Side-chain requirements for a minibinder against a ClpS-like protein

A surface that combines exposed hydrocarbon with clustered charge poses a double problem: a binder must cover the nonpolar groups closely without leaving the charges stripped of water and unpaired. The site considered here, on a ClpS-like protein from Opisthokonta, is such a surface, with one helical region rich in leucine, isoleucine and valine and another rich in lysine. All structures and outcomes below are predicted by modelling, and none has been checked by experiment.

The target sequence is MATAAETSQSSTPVAPPPGPLPTPDAKIRRIVDDISGLSLLQAADLVTLLKSRLNIQEIAMPVASAGSAPAAAAAPADDAPAAEEKPKEKTMFNVQLVKFDPTQKPKIIKEVKVLNPTMSLIEAKKFVESAPKTLKENVTKEEAEKLKKLLEDLGATIALD

The 74-residue starting binder is SNDEDVAETKNLMRRLARRAKNPEHRLIYLIFYEIIKVYKRWKRKGLVSEKEADEFIDLLLPMLDIVDILQKQN

This is the structural model for those sequences.
């Protein structure tokens, strides 16, 4: 009774890819099982390697037309109501995130989430990636400048209007 | 909270995996889903320090970056 290694019964001398039946579910299941055995550090390494490989595969595909996509545009426009109150000097400012340093993106996302606690991590990430976009509306000049300094220290470019 | 962000991201990966038509994309979404499930299991068992929890939150952002890349390739 041969206790030959399984490879010899597969009749494939060098195994990769083994090419047994084309069973994506079996391949996926094996990968999932391997992932379940990884440590947290190994999982982080896996994600990093995947990101690097996929960035290299960014081929002739359309570049991110990110700036245009969100067509939800619809900016409601004329809600500027009757702010007939007092157009004196500008006492309220809008804080706009214009752009950001990509190497600092995670920190900027976390800060946006802190500033908007109802926003989830996923929403904050999408918000930052949709720059330029208004971060806060109707804040005082002092608060607007404080937010501007905080975010510029993190590598974002902020406009007040 | 961190726990809500982890749960939301896990559910997103599950939905993406169910809807993905490209099998390589589906595999990547399933990988992320399983990593998050393993993390939640360890945290429930008390095996995750506060520092490790913060590091895992930082890991969710690259996962989401990869999702964005894959969705643009669809």
């Amino acid at each position: 009774m041969a206790t030959a290694a399984e490879t010899s019964q597969s009749s494939t001398p060098v195994a990769p890819p083994p090419g047994p039946l084309p069973t994506p579910d079996a391949k996926i299941r094996r990968i999932v099982d391997d992932i379940s055995g990884l440590s947290l550090l190994q999982a982080a390494d896996l994600v990093t390697l995947l990101k690097s490989r996929l960035n290299i595969q960014e081929i002739a595909m359309p570049v991110a037309s990110a700036g245009s996509a969100p067509a939800a545009a619809a900016a409601p426009a004329d809600d500027a109501p009757a702010a007939e109150e007092k157009p004196k000097e500008k006492t309220m400012f809008n804080v706009q995130l214009v752009k950001f340093d990509p190497t600092q993106k995670p920190k900027i996302i976390k800060e946006v989430k802190v500033l908007n606690p109802t926003m989830s991590l996923i929403e904050a990430k999408k918000f930052v990636e949709s720059a330029p976009k208004t971060l806060k509306e109707n804040v005082t000049k002092e608060e607007a400048e404080k937010l501007k300094k905080l975010l510029e220290d993190l590598g974002a470019t902020i406009a007040l209007d | 909270s961190n726990d809500e962000d982890v749960a939301e991201t896990k559910n997103l990966m599950r939905r993406l995996a169910r809807r993905a038509k490209n099998p390589e994309h589906r595999l990547i979404y399933l990988i992320f889903y399983e990593i998050i499930k393993v993390y939640k299991r360890w945290k429930r068992k008390g095996l995750v320090s506060e520092k490790e929890a913060d590091e895992f939150i930082d890991l969710l952002l690259p996962m989401l970056d990869i999702v964005d890349i894959l969705q643009k390739q669809n």

The binder's second helix lies along the nonpolar region, from target Ile28 to Leu54. Its first helix reaches target Lys113 and Ser120 to Ile122, while its third spans both regions. Mutations always refer to the binder. Each variant is built from and compared with the reference, the best design so far, which is initially the starting binder.

With Glu8→Ala/Ile35→Met/Leu70→Lys, predicted affinity decreases sharply, and no reliable complex is obtained. In the reference, Glu8 hydrogen-bonds to target Ser120, binder Ile35 rests on target Ala43, and Leu70 meets target Leu54. Alanine cannot form that bond, methionine is longer and more flexible, and lysine brings charge to a nonpolar contact. Any of these could be responsible.

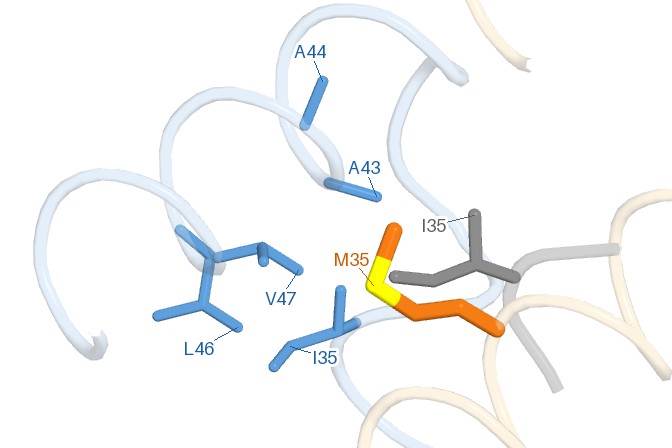
Binder Ile35→Met is shown near target Ile35, Ala43 and Leu46, with the old side chain gray, the new one orange and target residues blue. Here and below, any dashes link polar atoms that lie close in one sampled model; the description keeps to bonds found in a majority of the models.

Ile31→Val/Glu34→Phe/Leu61→Phe/Leu64→Ala scores far below the reference, also without a dependable binding mode. Binder Ile31 and Leu64 are both shortened, which may withdraw them from target Leu46 and Ile122, respectively. Rigid rings replace Glu34, beside target Val32, and Leu61, which sits among target Pro106, Ile109 and Leu121. Gaps and crowding are both plausible costs.

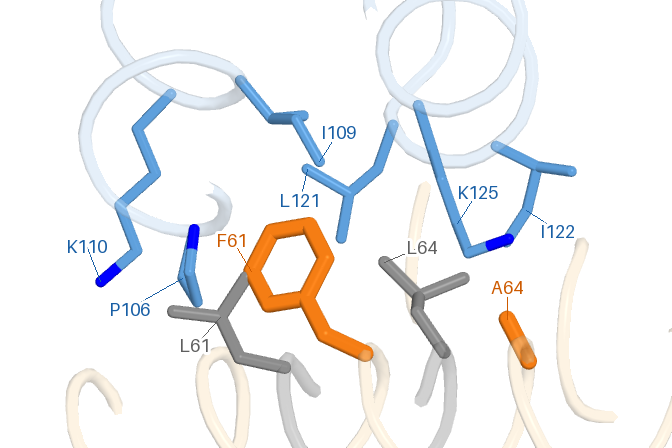
Leu61→Phe and Leu64→Ala are shown with target Pro106, Ile109, Leu121 and Ile122.

Asp5→Glu/Glu8→Asn/Phe32→Tyr/Glu52→Phe is predicted to be severely damaging and leaves the complex undefined. Binder Asp5 normally forms a salt bridge with target Lys113 and a hydrogen bond to the backbone of Leu121, a geometry that an extra methylene could upset. Asn8 has less reach than glutamate, and Tyr32 adds a hydroxyl near target Val47 and Leu50. Binder Glu52 only grazed the target.

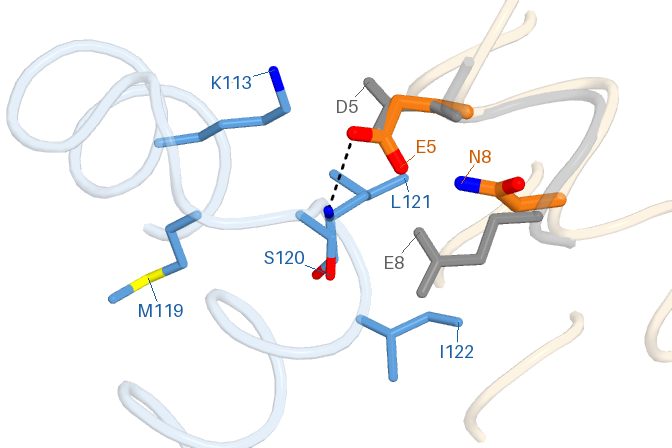
Asp5→Glu and Glu8→Asn appear beside target Lys113, Ser120 and Leu121.

Glu8→Met/Leu27→Pro/Phe32→Leu/Leu70→Ile gives a much poorer predicted binder, which the model cannot place with confidence. Binder Leu27 covers target Ile28 and Ile31 from within the second helix, where proline would remove a backbone hydrogen-bond donor. That is a reasonable suspect, but the altered side chains facing target Ser120, Val47 and Leu54 cannot be judged separately.

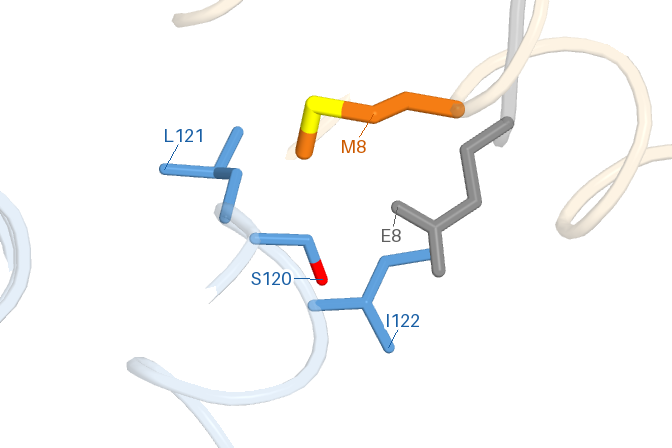
Glu8→Met is overlaid on the reference pose near target Ser120 and Ile122.

The combination Glu8→Gln/Ile28→Arg/Leu30→Ile/Leu60→Asn is expected to hurt greatly, and its orientation on the target is uncertain. Binder Ile28 and Leu60 pack against target Leu54 and Leu121, respectively, and leucine side chains offer arginine or asparagine nothing to replace lost water. Gln8 retains hydrogen-bonding capacity, and binder Leu30 was marginal to the interface.

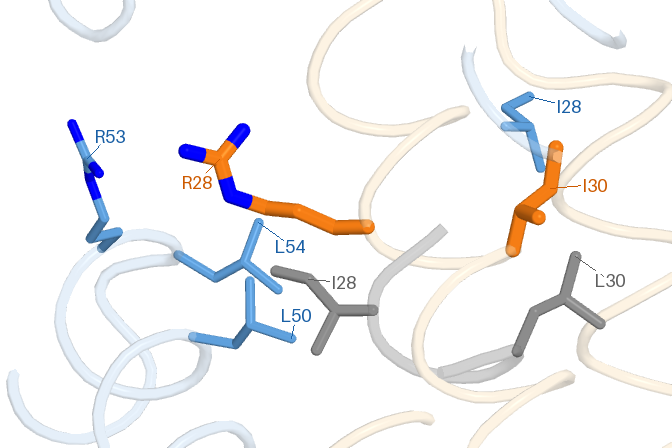
Ile28→Arg and Leu30→Ile are drawn with target Ile28, Leu50, Arg53 and Leu54.

For Glu8→Ile/Ile35→Val/Met63→Glu, predicted affinity decreases steeply, with no trustworthy structure to inspect. Binder Met63 lies against target Val47, so glutamate could bury an unpaired charge there. In addition, Val35 has less reach toward target Ala43, and Ile8 has no polar group for target Ser120.

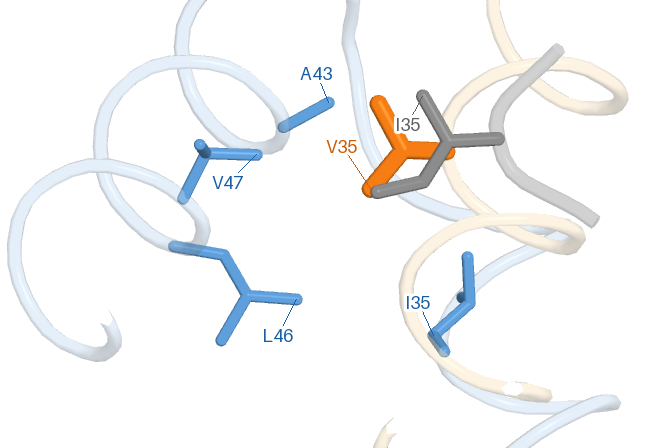
Binder Ile35→Val is superposed on the reference pose beside target Ala43, Leu46 and Val47.

Glu52→Lys/Leu59→Gln/Leu61→Tyr scores far below the reference and yields no settled arrangement. Besides reversing a peripheral charge, it puts an amide against target Ala44 and Val47 and a phenol in the nonpolar space occupied by binder Leu61. Both substitutions may disrupt the packing of the third helix.

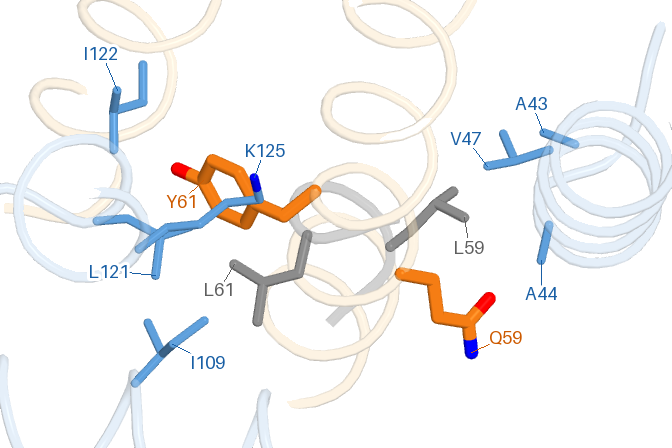
Leu61→Tyr and Leu59→Gln are overlaid on the reference pose with target Ala44, Val47, Ile109 and Leu121.

Leu12→Gly/Phe32→Met/Ile35→Phe/Phe56→Tyr is predicted to be highly damaging, and its contacts cannot be assigned reliably. Binder Phe35 may be too bulky for the space over target Ala43, while Gly12 could destabilize the first helix. Met32 and Tyr56 also change the groups that faced target Leu50 and Leu40, respectively.

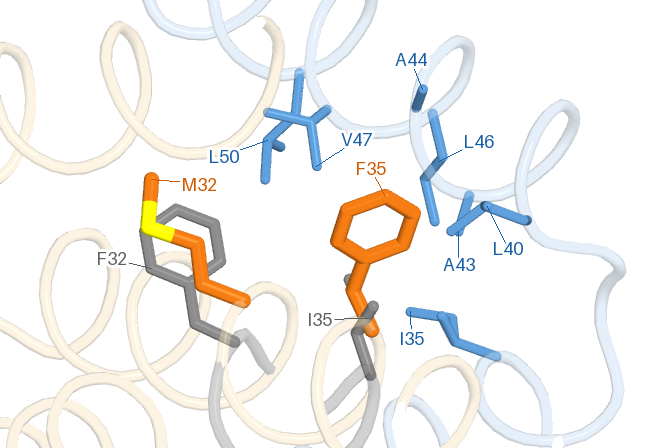
Binder Ile35→Phe and Phe32→Met are shown among target Leu40, Ala43, Val47 and Leu50.

Glu34→Ala/Ile35→Leu/Leu61→Ile is predicted to be tolerated, scoring about level with the reference, which is retained. Binder Ala34 loses target Val32 but still touches target Ile35. Binder Leu35 keeps target Ala43 and adds target Ile35, while Ile61 preserves the contacts with target Pro106, Ile109 and Leu121. Exchanging leucine and isoleucine conserves volume and nonpolar character, which probably explains why the packing survives.

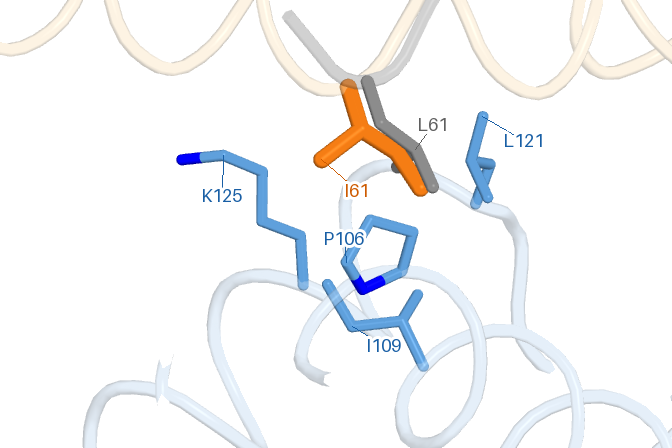
Leu61→Ile is shown with target Pro106, Ile109, Leu121 and Lys125.

Ile28→Gln/Ile35→Ala/Gln73→Thr makes a far poorer predicted binder, with no credible docked structure. Binder Gln73 had no persistent target contact, so suspicion falls on the other mutations: Gln28 presents a polar group to target Leu54, and Ala35 probably leaves a gap above target Ala43.

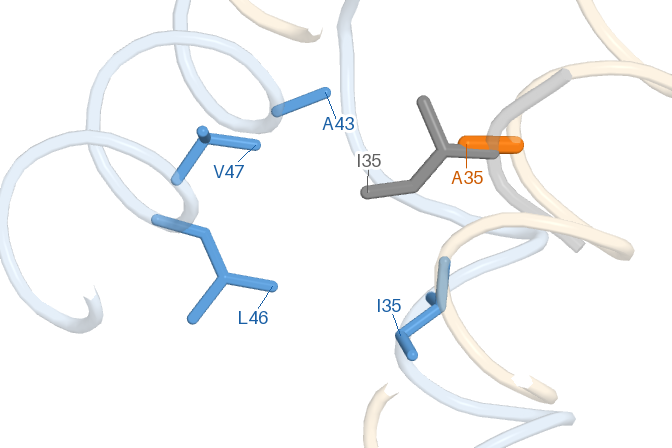
Binder Ile35→Ala is superposed on the reference pose near target Ile35, Ala43 and Leu46.

With Glu8→Gln/Asp58→Tyr/Leu59→Val, predicted affinity increases, and this variant becomes the reference. Binder position 58 gives up its salt bridge to target Lys110 and instead packs against Pro106, Lys107 and Lys110. An aromatic ring suits proline and the methylene chains of lysine, so this broader contact may drive the gain, although it is not isolated.

Binder Ile57 also reaches target Lys110. Against these additions, Gln8 keeps target Ile122 but lacks the Ser120 hydrogen bond in this model, Val59 keeps target Ala44 but loses Val47, and binder Phe56 leaves target Leu40. Gln8 also appeared in an earlier, much poorer variant, whose other mutations now seem the likelier cause.

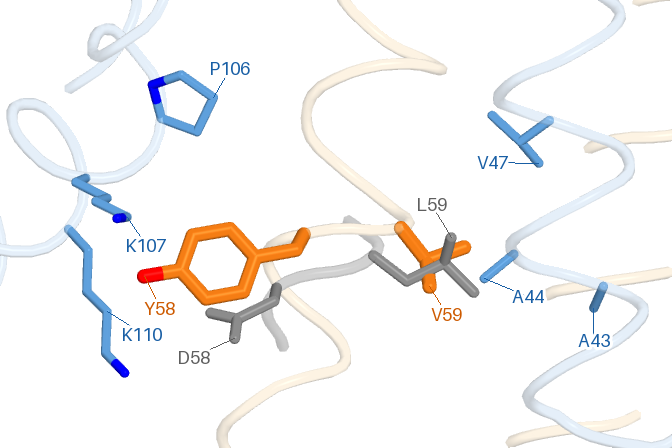
Asp58→Tyr and Leu59→Val are drawn with target Ala44, Val47, Pro106, Lys107 and Lys110.

Thr9→Ala/Leu61→Pro/Asp65→Ser is expected to hurt severely, and no convincing complex emerges. Binder Asp65 forms salt bridges with target Lys51, Lys105 and Lys125, which neutral serine cannot replace. Pro61 both removes a well-packed leucine and risks kinking the third helix. Either could suffice, whereas Thr9 had no regular contact with the target.

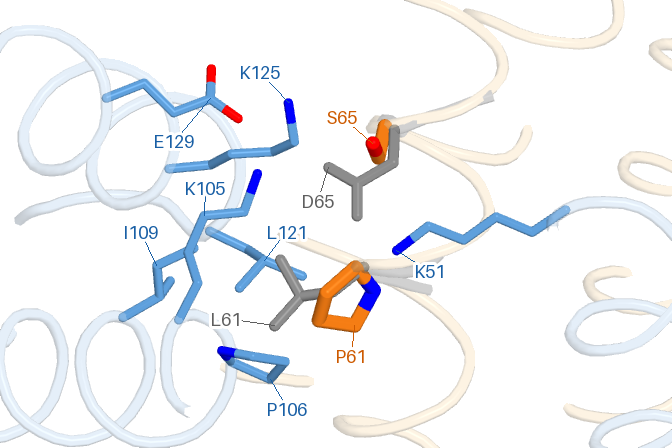
Leu61→Pro and Asp65→Ser are overlaid on the reference pose with target Lys51, Lys105, Leu121 and Lys125.

Arg19→Glu/Val38→Leu/Trp42→Lys/Pro62→Ala scores above the reference and replaces it. Binder Leu38 packs on target Leu38, where valine had met target Ser36. Trp42 had only brushed target Leu38 in the reference, whereas Lys42 lies against target Leu40, presumably through its hydrocarbon stem. Position 19 stays clear of the target.

Ala62 makes less contact with target Val47 than proline did, but may give a more regular third helix. Elsewhere, binder Val59 recovers target Val47 and Asp5 packs against target Lys113, while binder Ile28 loses target Leu54. Better loop coverage and a sounder helix are both possible explanations.

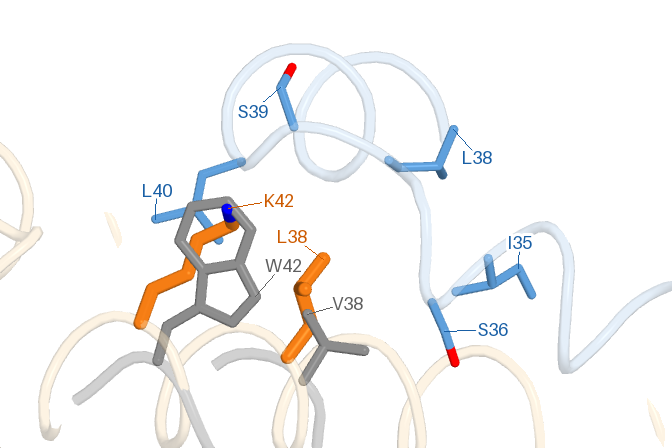
Binder Val38→Leu and Trp42→Lys are shown along target Ser36, Leu38, Ser39 and Leu40.

Gln8→Leu/Arg14→Trp/Val48→Gln is a poorer predicted binder and is set aside. In the current reference, Gln8 does hydrogen-bond to target Ser120 and packs on Ile122, but leucine scarcely reaches either. Binder Val48, in a loop, covers target Leu40, a contact that glutamine loses. Position 14 remains outside the interface, and binder Ile57 and Ile66 disengage from target Lys110 and Leu54, respectively. The decline may reflect these losses together.

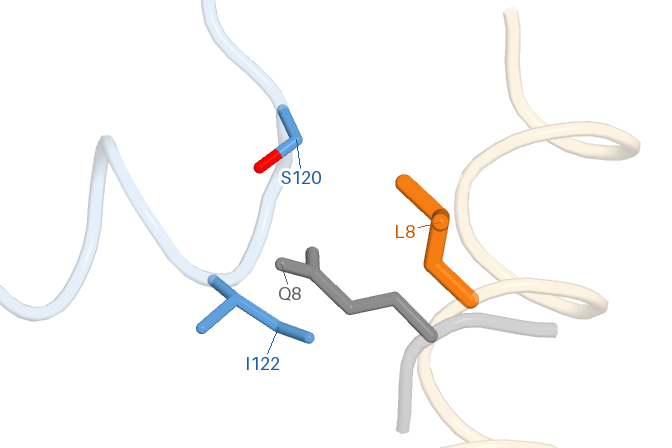
Gln8→Leu is shown beside target Ser120 and Ile122.

Phe32→Leu/Lys72→Ala/Asn74→Gln is predicted to be advantageous and is carried forward as the reference. Binder Leu32 touches target Val47 and Leu50 only lightly, where phenylalanine packed against them, and positions 72 and 74 make no lasting contact before or after. The mutated residues' own contacts therefore do not explain the gain.

The smaller side chain may let the second helix settle, since binder Ile28 regains target Leu54 and binder Ile35 adds target Leu46, although Ile57 loses target Lys110. The earlier decline with Leu32 probably arose from its accompanying mutations, such as Pro27.

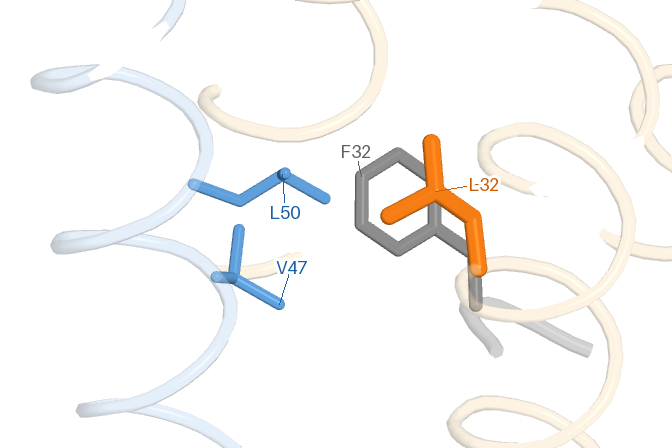
Phe32→Leu is drawn with target Val47 and Leu50.

With Lys42→Asn/Tyr58→His/Ile69→Trp, predicted affinity decreases, so the reference stands. Binder Asn42 is barely in contact with target Leu40. His58 keeps target Pro106 and hydrogen-bonds to Lys110, but no longer packs along Lys107 or Lys110. Trp69 retains target Leu54 and exchanges Asn55 for Ile56.

Binder Leu38, Ile57 and Ile66 gain contacts, while Leu70 loses target Leu54 and Asp5 stops packing on target Lys113. Taken with the earlier Asp58→Tyr variant, the result suggests that broad packing at position 58 is worth more than a polar bond.

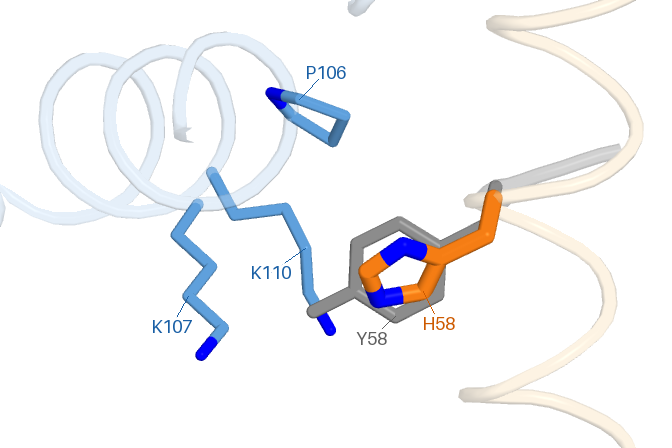
Tyr58→His is shown with target Pro106, Lys107 and Lys110.

The best design overall thus combines Glu8→Gln/Asp58→Tyr/Leu59→Val, Arg19→Glu/Val38→Leu/Trp42→Lys/Pro62→Ala and Phe32→Leu/Lys72→Ala/Asn74→Gln. It is a far better predicted binder than the starting design, with a confidently modelled interface.

Its sequence is SNDEDVAQTKNLMRRLAREAKNPEHRLIYLILYEIIKLYKRKKRKGLVSEKEADEFIYVLLAMLDIVDILQAQQ

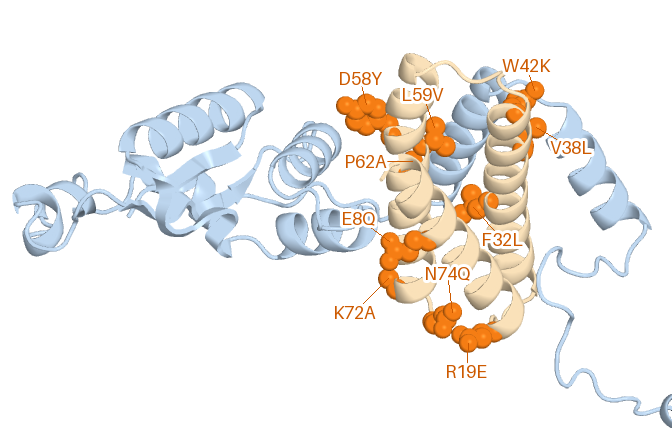
The final complex shows the target in pale blue, the binder in pale orange and the side chains that differ from the start as orange spheres.

Because mutations were always combined, preferences at single positions remain inferences. The predictions favor medium-sized aliphatic side chains across the target's nonpolar surface: binder Ile28 against target Leu50 and Leu54, isoleucine or leucine at binder position 35 over target Ala43, and leucine or isoleucine at 61 among target Pro106, Ile109 and Leu121. Binder Val59 and Met63 cover target Val47, Leu60 and Leu64 cover target Leu121 and Ile122, and Leu38, Lys42 and Val48 cover the target's Leu38 and Leu40. Leucine appears sufficient at binder position 32.

The target's lysines call for different partners according to their setting. The favored design keeps carboxylates at binder Asp5, for target Lys113, and at Asp65 and Asp68, for the cluster around target Lys125, despite the nearby target Glu129. It uses Tyr58 to pack along target Lys107 and Lys110, and polar Gln8 beside target Ser120. The predictions disfavor combinations that place polar groups on the nonpolar patches, put aromatic rings at binder positions 35 or 61, shrink position 35, or introduce proline into the contacting helices.